Target, a DNA-binding protein from Pseudomonadota (possibly a single domain of it): MQNNDLPDRIPPVEVAEAAEKGLKLRAQYRRGGTMVGVARARDLKNRKNISEQTIRRMVSYFARHKVDKRAENFGDDENPSTGYIAWLLWGGDAGQKWAEQHKKAMEKAKNEARMRRYKHPHSGSSASP

Starting design, a 69-residue minibinder: MTYEEAKEKFIKILKEEGLISAENPDVNFDADKAEEYLDKFLESVGFEDDEAKIEDLLDEAVEEIEKEQ

In silico complex, binder last:
């Protein structure tokens, strides 16, 4: 099996740009996110190949923190809420979509590999749909 | 063990294992390694579930440590 039959987990430019913006706003306003978010943002900004585990954690982060979008200053670059800055550190809306797409692809590939093993019954079997 | 008790114990792990760098923690923090330690810790104390609990606990533990700095 050749390398990279599964999708690359290299953040698209828009995800890297969101992460970089998060780092800049965090530095400027001295709020938002934690060391975890900063580490994520550096990897995303530098467009590193993101591990499967990190993809799953990104999906989990966005699912848990979407309530932060209700804050009045969410999306306000001139007075950013802490939740907005943290959201950007994790890749923003682009990162959410990207991570969700990869999680689905990883689960699909895993399921297909499992199905291939079950669908290799020996010799002439046609018993199962 | 309660979530708060687990968080307190994990804060001690982060400090004892040197996972929170005294110098430039925003630059030197290895989140992947911290998550590995968290996964092992949660397994050892019987937190069974899920990445949402892991993310909440880690974020809160790190936030508490950052307030001390």
């Amino acid at each position: 099996m050749q390398n990279n039959d599964l999708p690359d987990r290299i953040p698209p430019v828009e995800v890297a740009e969101a992460a970089e913006k998060g780092l800049k706003l965090r530095a400027q306003y001295r709020r938002g996110g934690t060391m975890v978010g900063v580490a994520r943002a550096r990897d995303l900004k530098n467009r590193k190949n993101i591990s499967e585990q990190t993809i799953r954690r990104m999906v989990s982060y966005f699912a848990r923190h979407k309530v932060d979008k209700r804050a009045e200053n969410f999306g306000d670059d001139e007075n950013p809420s802490t939740g907005y800055i943290a959201w950007l550190l994790w890749g923003g809306d682009a990162g959410q979509k990207w991570a969700e797409q990869h999680k689905k692809a990883m689960e699909k590939a895993k399921n297909e590999a499992r199905m291939r093993r079950y669908k290799h019954p020996h010799s002439g079997s046609s018993a199962s749909p | 063990m309660t979530y708060e008790e687990a968080k307190e114990k994990f804060i001690k792990i982060l400090k004892e294992e040197g996972l929170i760098s005294a110098e430039n923690p925003d630059v030197n923090f290895d989140a992947d390694k911290a998550e590995e330690y968290l996964d092992k810790f949660l397994e050892s104390v019987g937190f069974e579930d899920d990445e949402a609990k892991i993310e909440d606990l880690l974020d809160e533990a790190v936030e508490e440590i950052e307030k001390e700095q």

The site combined a hydrophobic patch around target Met35 and Val36 with a basic surface that included target Arg26, Arg40, Arg42, Arg56, Arg57 and Arg64. The starting binder covered the patch with Phe29, from the loop before helix 2, and Leu58 and Val62, from helix 3, while its acidic side chains faced the arginines. All structures and binding outcomes here were computed, and none was measured.

## Variant 1: Glu35Gln

With Glu35Gln in place, the target was predicted to be engaged about as well as by the starting design, which remained the baseline. In helix 2, binder Glu35 had formed salt bridges with target Arg40 and Arg57. Neutral glutamine gave these up but still lay against Arg57 and hydrogen-bonded to it. That bond, and a new one from binder Asp59 to target Thr34, may have offset the lost charge.

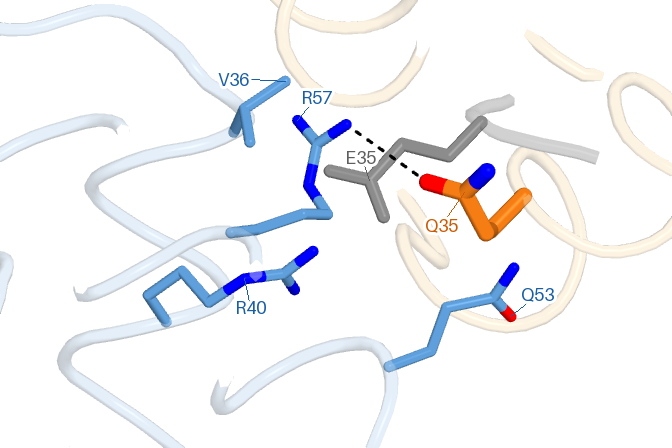
Glu35Gln beside target Arg40, Gln53 and Arg57, with the old side chain in gray, the new one in orange and target residues in blue. Throughout, dashed lines are the polar contacts of just the one model drawn; the text follows the consensus of the predictions, so the two can differ.

## Variant 2: Asp26Glu

Asp26Glu had essentially no expected effect on affinity and was not kept. Either acid at this loop position formed a salt bridge with target Arg26 and a backbone hydrogen bond to target Arg42. The longer side chain rested on target Met35 instead of Val38, apparently an even exchange.

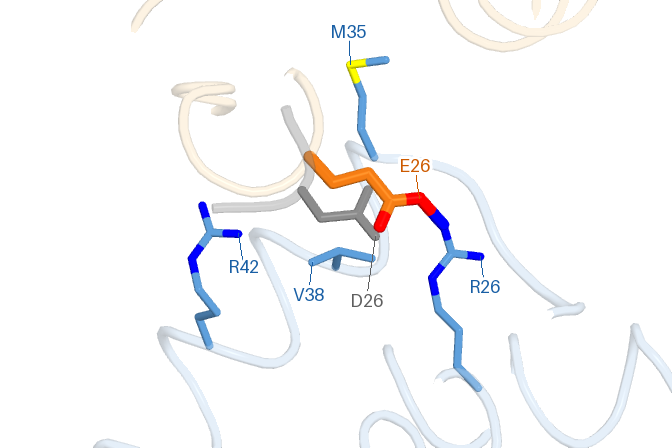
Asp26Glu with target Arg26, Met35, Val38 and Arg42.

## Variant 3: Glu35Asp

Versus the baseline, Glu35Asp was predicted to be the stronger binder, and it became the new baseline. The shorter acid kept the salt bridges to target Arg40 and Arg57 but leaned on target Gln53. In helix 3, binder Glu55 gained a salt bridge to target Arg56, and binder Asp56 a hydrogen bond to target Ser60. Although binder Asp32 lost its pairing with target Arg40, the shorter reach may have seated the helices more favorably.

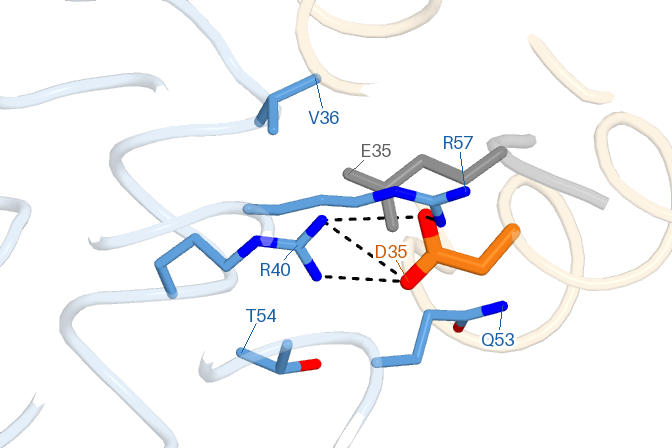
Glu35Asp among target Arg40, Gln53, Thr54 and Arg57.

## Variant 4: Pro25Val, Phe29Val, Asp39Asn

Given Pro25Val, Phe29Val and Asp39Asn, the model expected greatly diminished binding, and the baseline stood. The loop's Pro25 had touched target Met35, and its Phe29 had covered target Met35 and Val36. In helix 2, Asp39 had bonded to target Gln53 and Arg57. The variant could not be placed reliably. A looser loop, less hydrophobic cover or the missing charge could each have contributed.

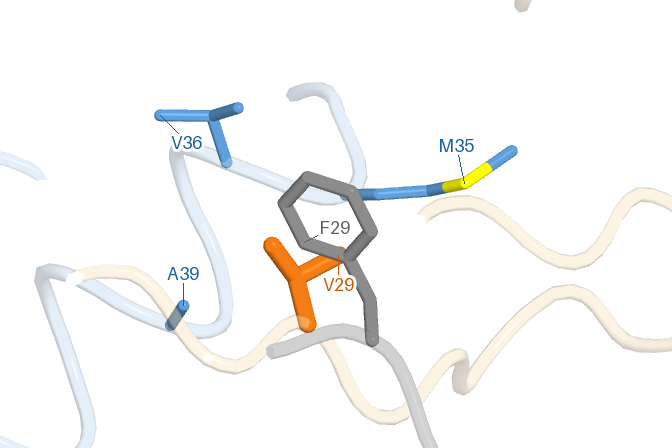
Phe29Val with target Met35, Val36 and Ala39.

## Variant 5: Glu60Tyr, Glu63Lys, Glu66Leu

With Glu60Tyr, Glu63Lys and Glu66Leu in helix 3, modelled engagement roughly matched the baseline, and the set was dropped. Binder position 60 lost its salt bridge to target Arg64, and position 63 its contact with target Thr34. Binder Leu66 still met target Met35 but could not hydrogen-bond to its backbone. The binder also shifted, bringing its Asp32 to the backbone of target Ser51, so new contacts may have balanced the losses.

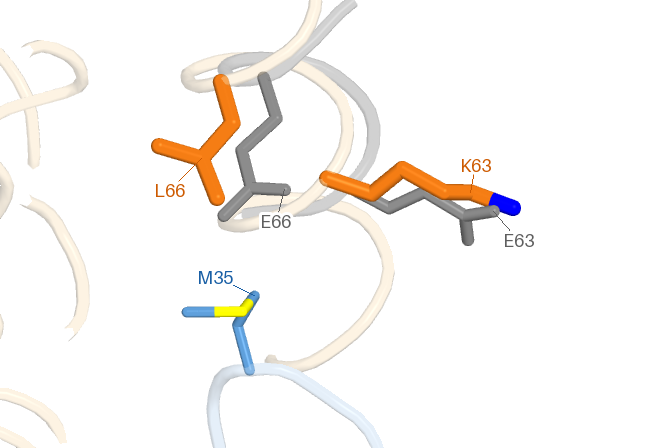
Glu66Leu and Glu63Lys with target Met35, the old binder overlaid on the new pose.

## Variant 6: Val27Thr, Ile54Ala, Glu63Asp

The predicted effect of Val27Thr, Ile54Ala and Glu63Asp on affinity was beneficial, and all were carried forward. Local contacts explained little. Loop position 27 grazed target Arg42 before and after. In helix 3, Ala54 just reached target Arg57 where isoleucine had made no stable contact, and Asp63 let go of target Thr34.

The binder moved, however. Its Phe29 gained target Ala39 and its Asp32 bonded to the backbone of target Ser51, while its Ile20 and Asp26 left target Met35 and Arg26, respectively. Reseating may have helped, but variant 5 had shifted similarly without benefit, and no single mutation could be credited.

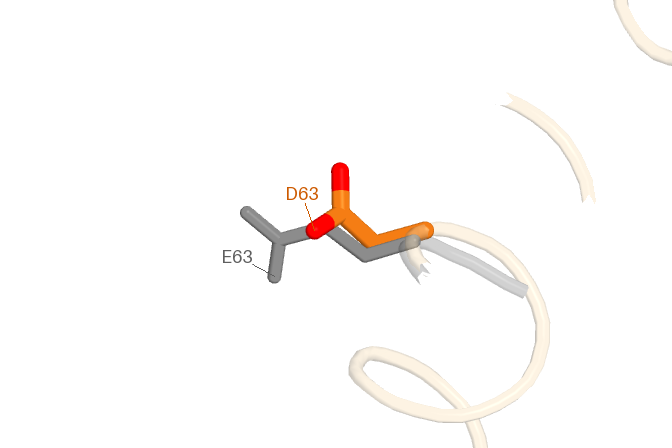
Glu63Asp, with the old binder overlaid on the new pose and no target residue near enough to draw.

## Variant 7: Asp59Ser

Against the baseline, Asp59Ser was modelled as a far weaker binder and was discarded. From helix 3, Asp59 had sat against target Thr34 and hydrogen-bonded to it, whereas serine only brushed target Val36. The shorter, neutral side chain probably could not maintain this polar anchor beside the hydrophobic patch.

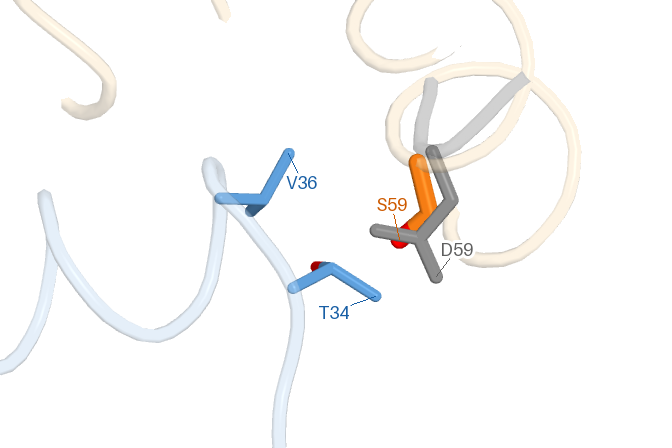
Asp59Ser with target Thr34 and Val36.

## Variant 8: Lys53Asp

Given Lys53Asp, binding was expected to be sharply diminished, so lysine stayed. Binder Lys53, in helix 3, had no persistent target contact, and the variant yielded no dependable pose, leaving the result unexplained by contacts. One possibility was that another acid in an already acidic stretch destabilized the start of the helix.

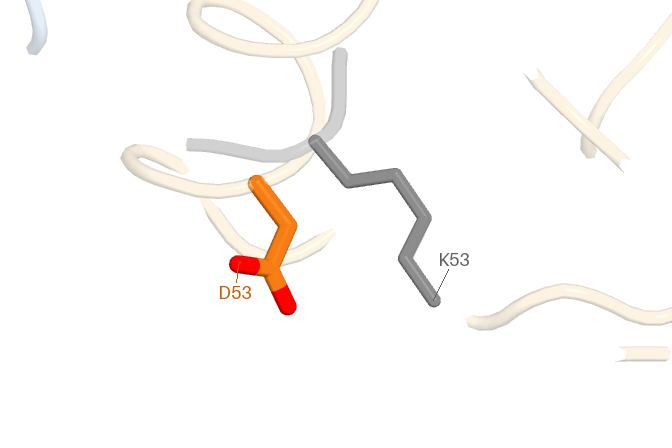
Lys53Asp, with no target residue close enough to show.

## Variant 9: Leu58Tyr

With Leu58Tyr in place, predicted engagement was far poorer than the baseline's, and leucine was retained. Both side chains reached from helix 3 to target Val36, but with tyrosine, binder Asp32 lost its hydrogen bonds to target Ser51 and came near the like-charged target Asp43. The bulky ring may have pushed the rest of the interface out of register.

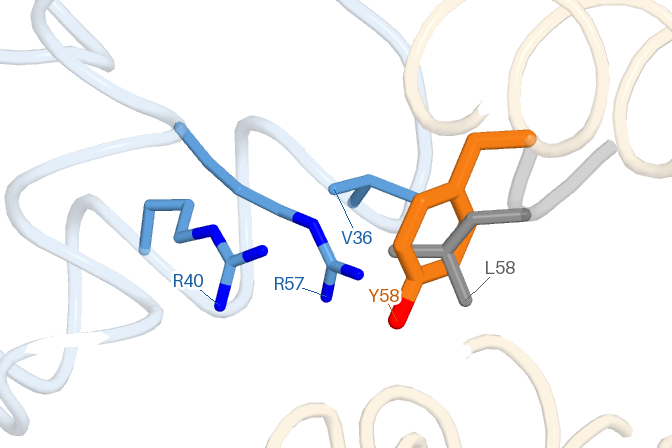
Leu58Tyr with target Val36, Arg40 and Arg57.

## Variant 10: Ala52Asp

The computed effect of Ala52Asp on affinity was favorable, and it joined the baseline. Near the start of helix 3, alanine had simply rested against target Arg64. Aspartate kept that contact and added a salt bridge and a backbone hydrogen bond, while binder Asp56 also paired with the same arginine. Surrounding its positive charge with acids was the likely source of the gain.

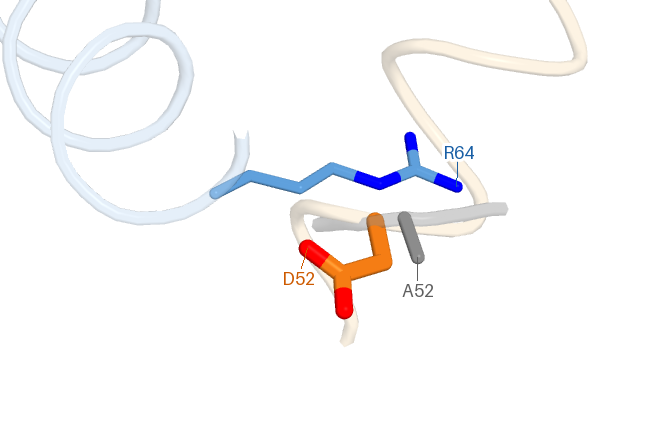
Ala52Asp beside target Arg64.

## Variant 11: Ala31Ser, Asp56Ile

Versus the baseline, the Ala31Ser and Asp56Ile variant was predicted to bind much more weakly and was set aside. In helix 2, Ala31 had lightly touched target Val36, Ala39, Arg40 and Thr54. In helix 3, Asp56 had formed a salt bridge with target Arg64, which isoleucine could not make. No reliable complex emerged, so that loss could not be separated from any cost of a hydroxyl at binder position 31.

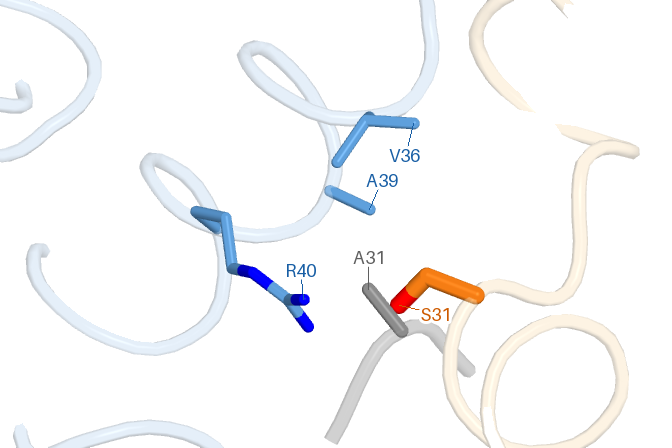
Ala31Ser with target Val36, Ala39 and Arg40.

## Variant 12: Asp26Glu, Glu55Asn

Given Asp26Glu and Glu55Asn, the model expected improved binding, and both were adopted. In the loop, Glu26 kept the backbone bond to target Arg42 and restored the salt bridge to target Arg26 lost in variant 6. In helix 3, Glu55 had engaged target Arg64 and His65, whereas Asn55 lay against target Arg57 and hydrogen-bonded to its backbone. Binder Asp52 traded its salt bridge with target Arg64 for hydrogen bonds to target Ser60.

Asp26Glu had been neutral in variant 2. Its extra length may have mattered after the binder shifted, or the gain may have come from Asn55.

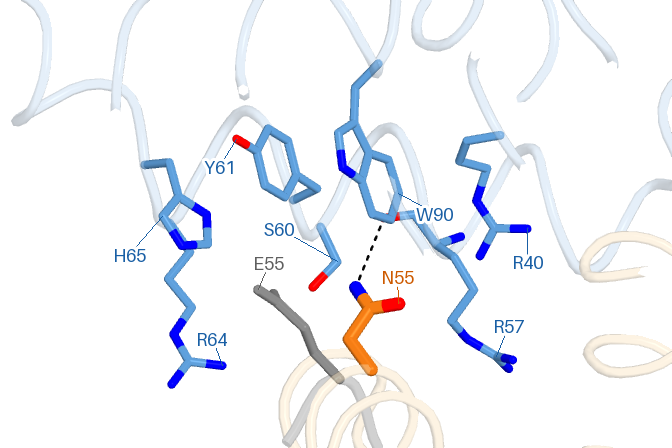
Glu55Asn with target Arg57, Ser60, Tyr61, Arg64 and His65.

## Variant 13: Asp35Glu, Val62Ile

With Asp35Glu and Val62Ile, the target was predicted to be engaged far less well, and neither was kept. Binder Asp35 had bridged target Arg40 and Arg57 and hydrogen-bonded to target Thr54, while Val62 in helix 3 had sat on target Met35 and Val36. The variant's placement was uncertain. Each mutation added a carbon, suggesting crowding. This agreed with the preference for aspartate in variant 3, though isoleucine could also have been responsible.

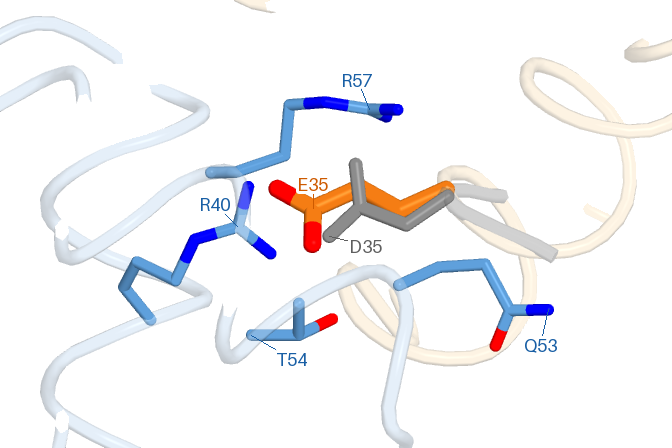
Asp35Glu with target Arg40, Gln53, Thr54 and Arg57, the variant overlaid on the earlier design's pose.

## Variant 14: Asp59Leu

The expected effect of Asp59Leu on affinity was strongly detrimental, and the baseline held. Leucine preserved the contact with target Val36 but lost both the packing and the hydrogen bond at target Thr34. Binder Glu51 and Asp52 also loosened their hold on target Ser60. Hydrophobic contact alone seemed unable to replace the carboxylate.

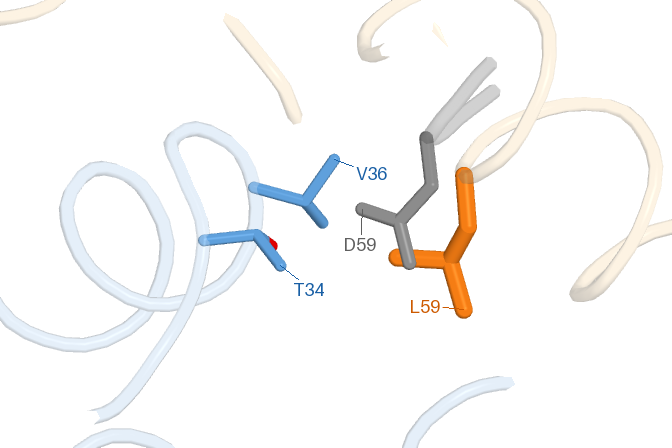
Asp59Leu with target Thr34 and Val36.

## Variant 15: Asp30Ser, Glu51Asp, Leu58Phe

Compared with the baseline, the Asp30Ser, Glu51Asp and Leu58Phe variant was computed to be the weaker binder and was not adopted. In the loop, Ser30 replaced a like-charge approach to target Asp43 with a hydrogen bond. In helix 3, Asp51 kept the salt bridges to target Arg56 and Arg57 but left target Ser60, and Phe58 still met target Val36.

These contacts did not clearly explain the decline. Binder Asp32 lost packing against target Ser51, echoing Leu58Tyr, so the aromatic ring was a plausible but unisolated cause.

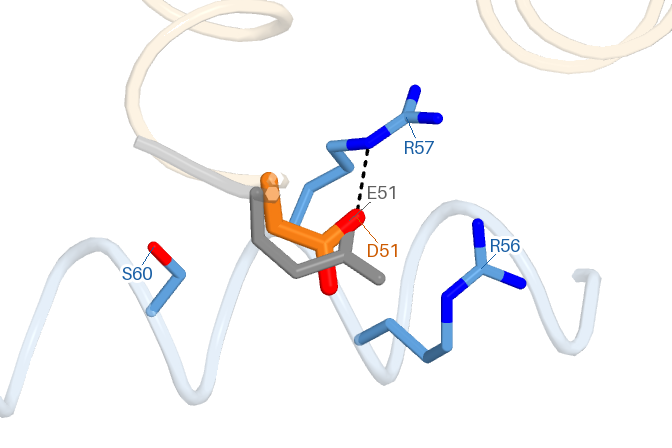
Glu51Asp with target Arg56, Arg57 and Ser60.

## Variant 16: Phe29Gln, Asp35Ser, Asp52Trp

Given Phe29Gln, Asp35Ser and Asp52Trp, predicted binding fell steeply, and the baseline was unchanged. The mutations removed the loop's ring from target Val36 and Ala39, the helix 2 acid from target Arg40 and Arg57, and the helix 3 acid from target Ser60 and Arg64. The model found no convincing arrangement, perhaps because so much of the interface changed at once.

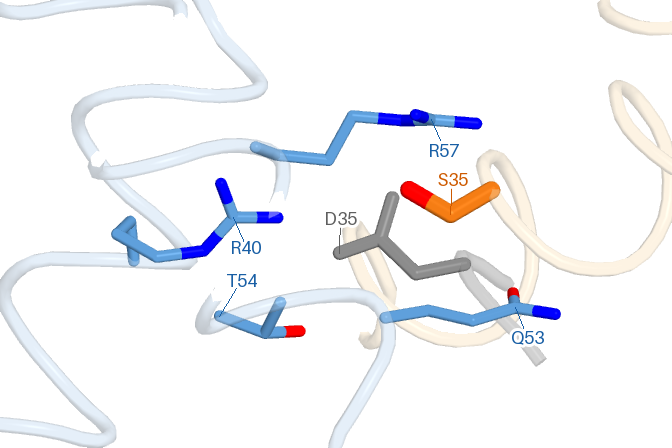
Asp35Ser with target Arg40, Gln53, Thr54 and Arg57.

## Variant 17: Lys53Asp

With Lys53Asp on the updated baseline, modelled engagement was worse, though less severely than in variant 8, and lysine again stayed. Neither side chain held a lasting target contact, yet binder Asp35 lost its salt bridge to target Arg57. This suggested an indirect effect through the binder's own structure or charge balance.

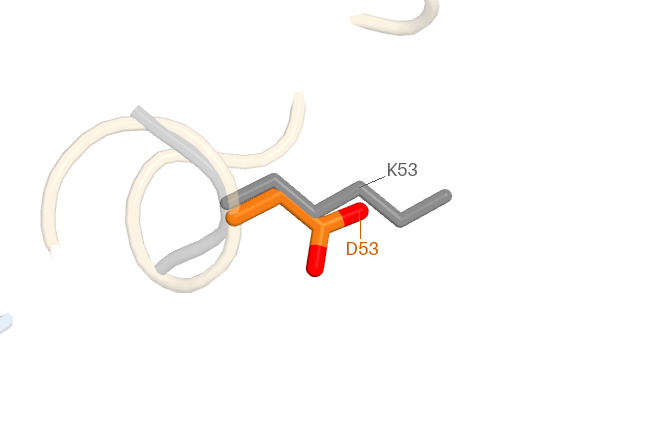
Lys53Asp, with no target residue within drawing range.

## Variant 18: Glu51Lys, Asp52Ile

The predicted effect of Glu51Lys and Asp52Ile on affinity was severely detrimental, and both were discarded. Binder Glu51 had paired with target Arg56 and Arg57, whereas lysine found no stable partner. Binder Ile52 lost the hydrogen bonds to target Ser60 and only skimmed target Arg64. A cation and a hydrophobe probably suited this basic surface poorly, though their shares of the loss were unresolved.

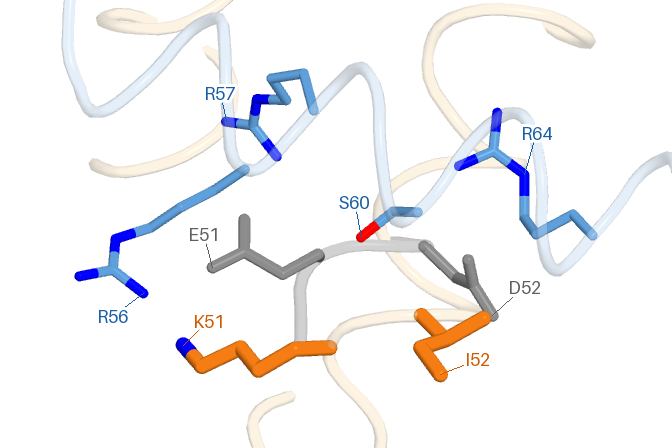
Glu51Lys and Asp52Ile with target Arg56, Arg57, Ser60 and Arg64.

## Variant 19: Asp59Ser

Versus the current baseline, Asp59Ser was again predicted to be a much weaker binder, and aspartate was retained. Serine made only glancing contact with target Thr34 and Val36 and lacked the hydrogen bond to Thr34. Binder Glu51 also came off target Ser60, as with every replacement at position 59, suggesting that Asp59 helped align helix 3.

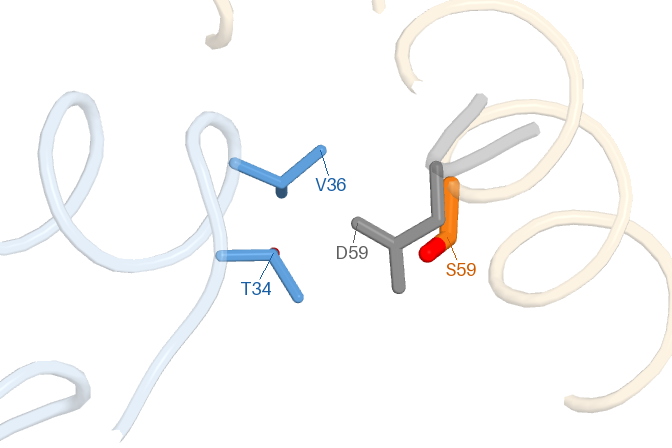
Asp59Ser beside target Thr34 and Val36.

## Final design

The best design was variant 12, predicted to bind far better than the start. It carried Asp26Glu, Val27Thr, Glu35Asp, Ala52Asp, Ile54Ala, Glu55Asn and Glu63Asp.

Final sequence: MTYEEAKEKFIKILKEEGLISAENPETNFDADKADEYLDKFLESVGFEDDEDKANDLLDEAVDEIEKEQ

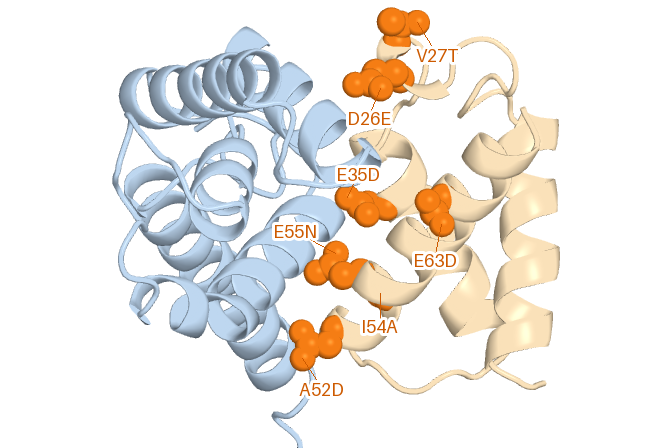
The final complex, with the target in pale blue, the binder in pale orange and side chains that differ from the start as orange spheres.

## What the predictions favored

The predictions favored an acidic binder face around a compact hydrophobic center. Single mutations gave the clearest support to aspartate at binder position 35, facing target Arg40 and Arg57, at 52, beside target Ser60 and Arg64, and at 59, bonded to target Thr34. Binder Glu26, Asp39, Glu51 and Asp56 supplied further salt bridges, while binder Asp32 and Asn55 hydrogen-bonded to target Ser51 and the Arg57 backbone, respectively. Binder Pro25, Phe29, Leu58 and Val62 covered the patch at target Met35 and Val36.

The changes to avoid in the binder were serine or leucine at 59, tyrosine and possibly other aromatics at 58, and aspartate in place of Lys53, even though that residue lay off the interface. Combinations that removed Phe29, stripped acids from positions 35, 39, 51, 52 or 56, or enlarged 35 and 62 together were also disfavored. Charge alone did not decide predicted affinity: the favored side chains also had the length and shape to meet their partners without displacing their neighbors.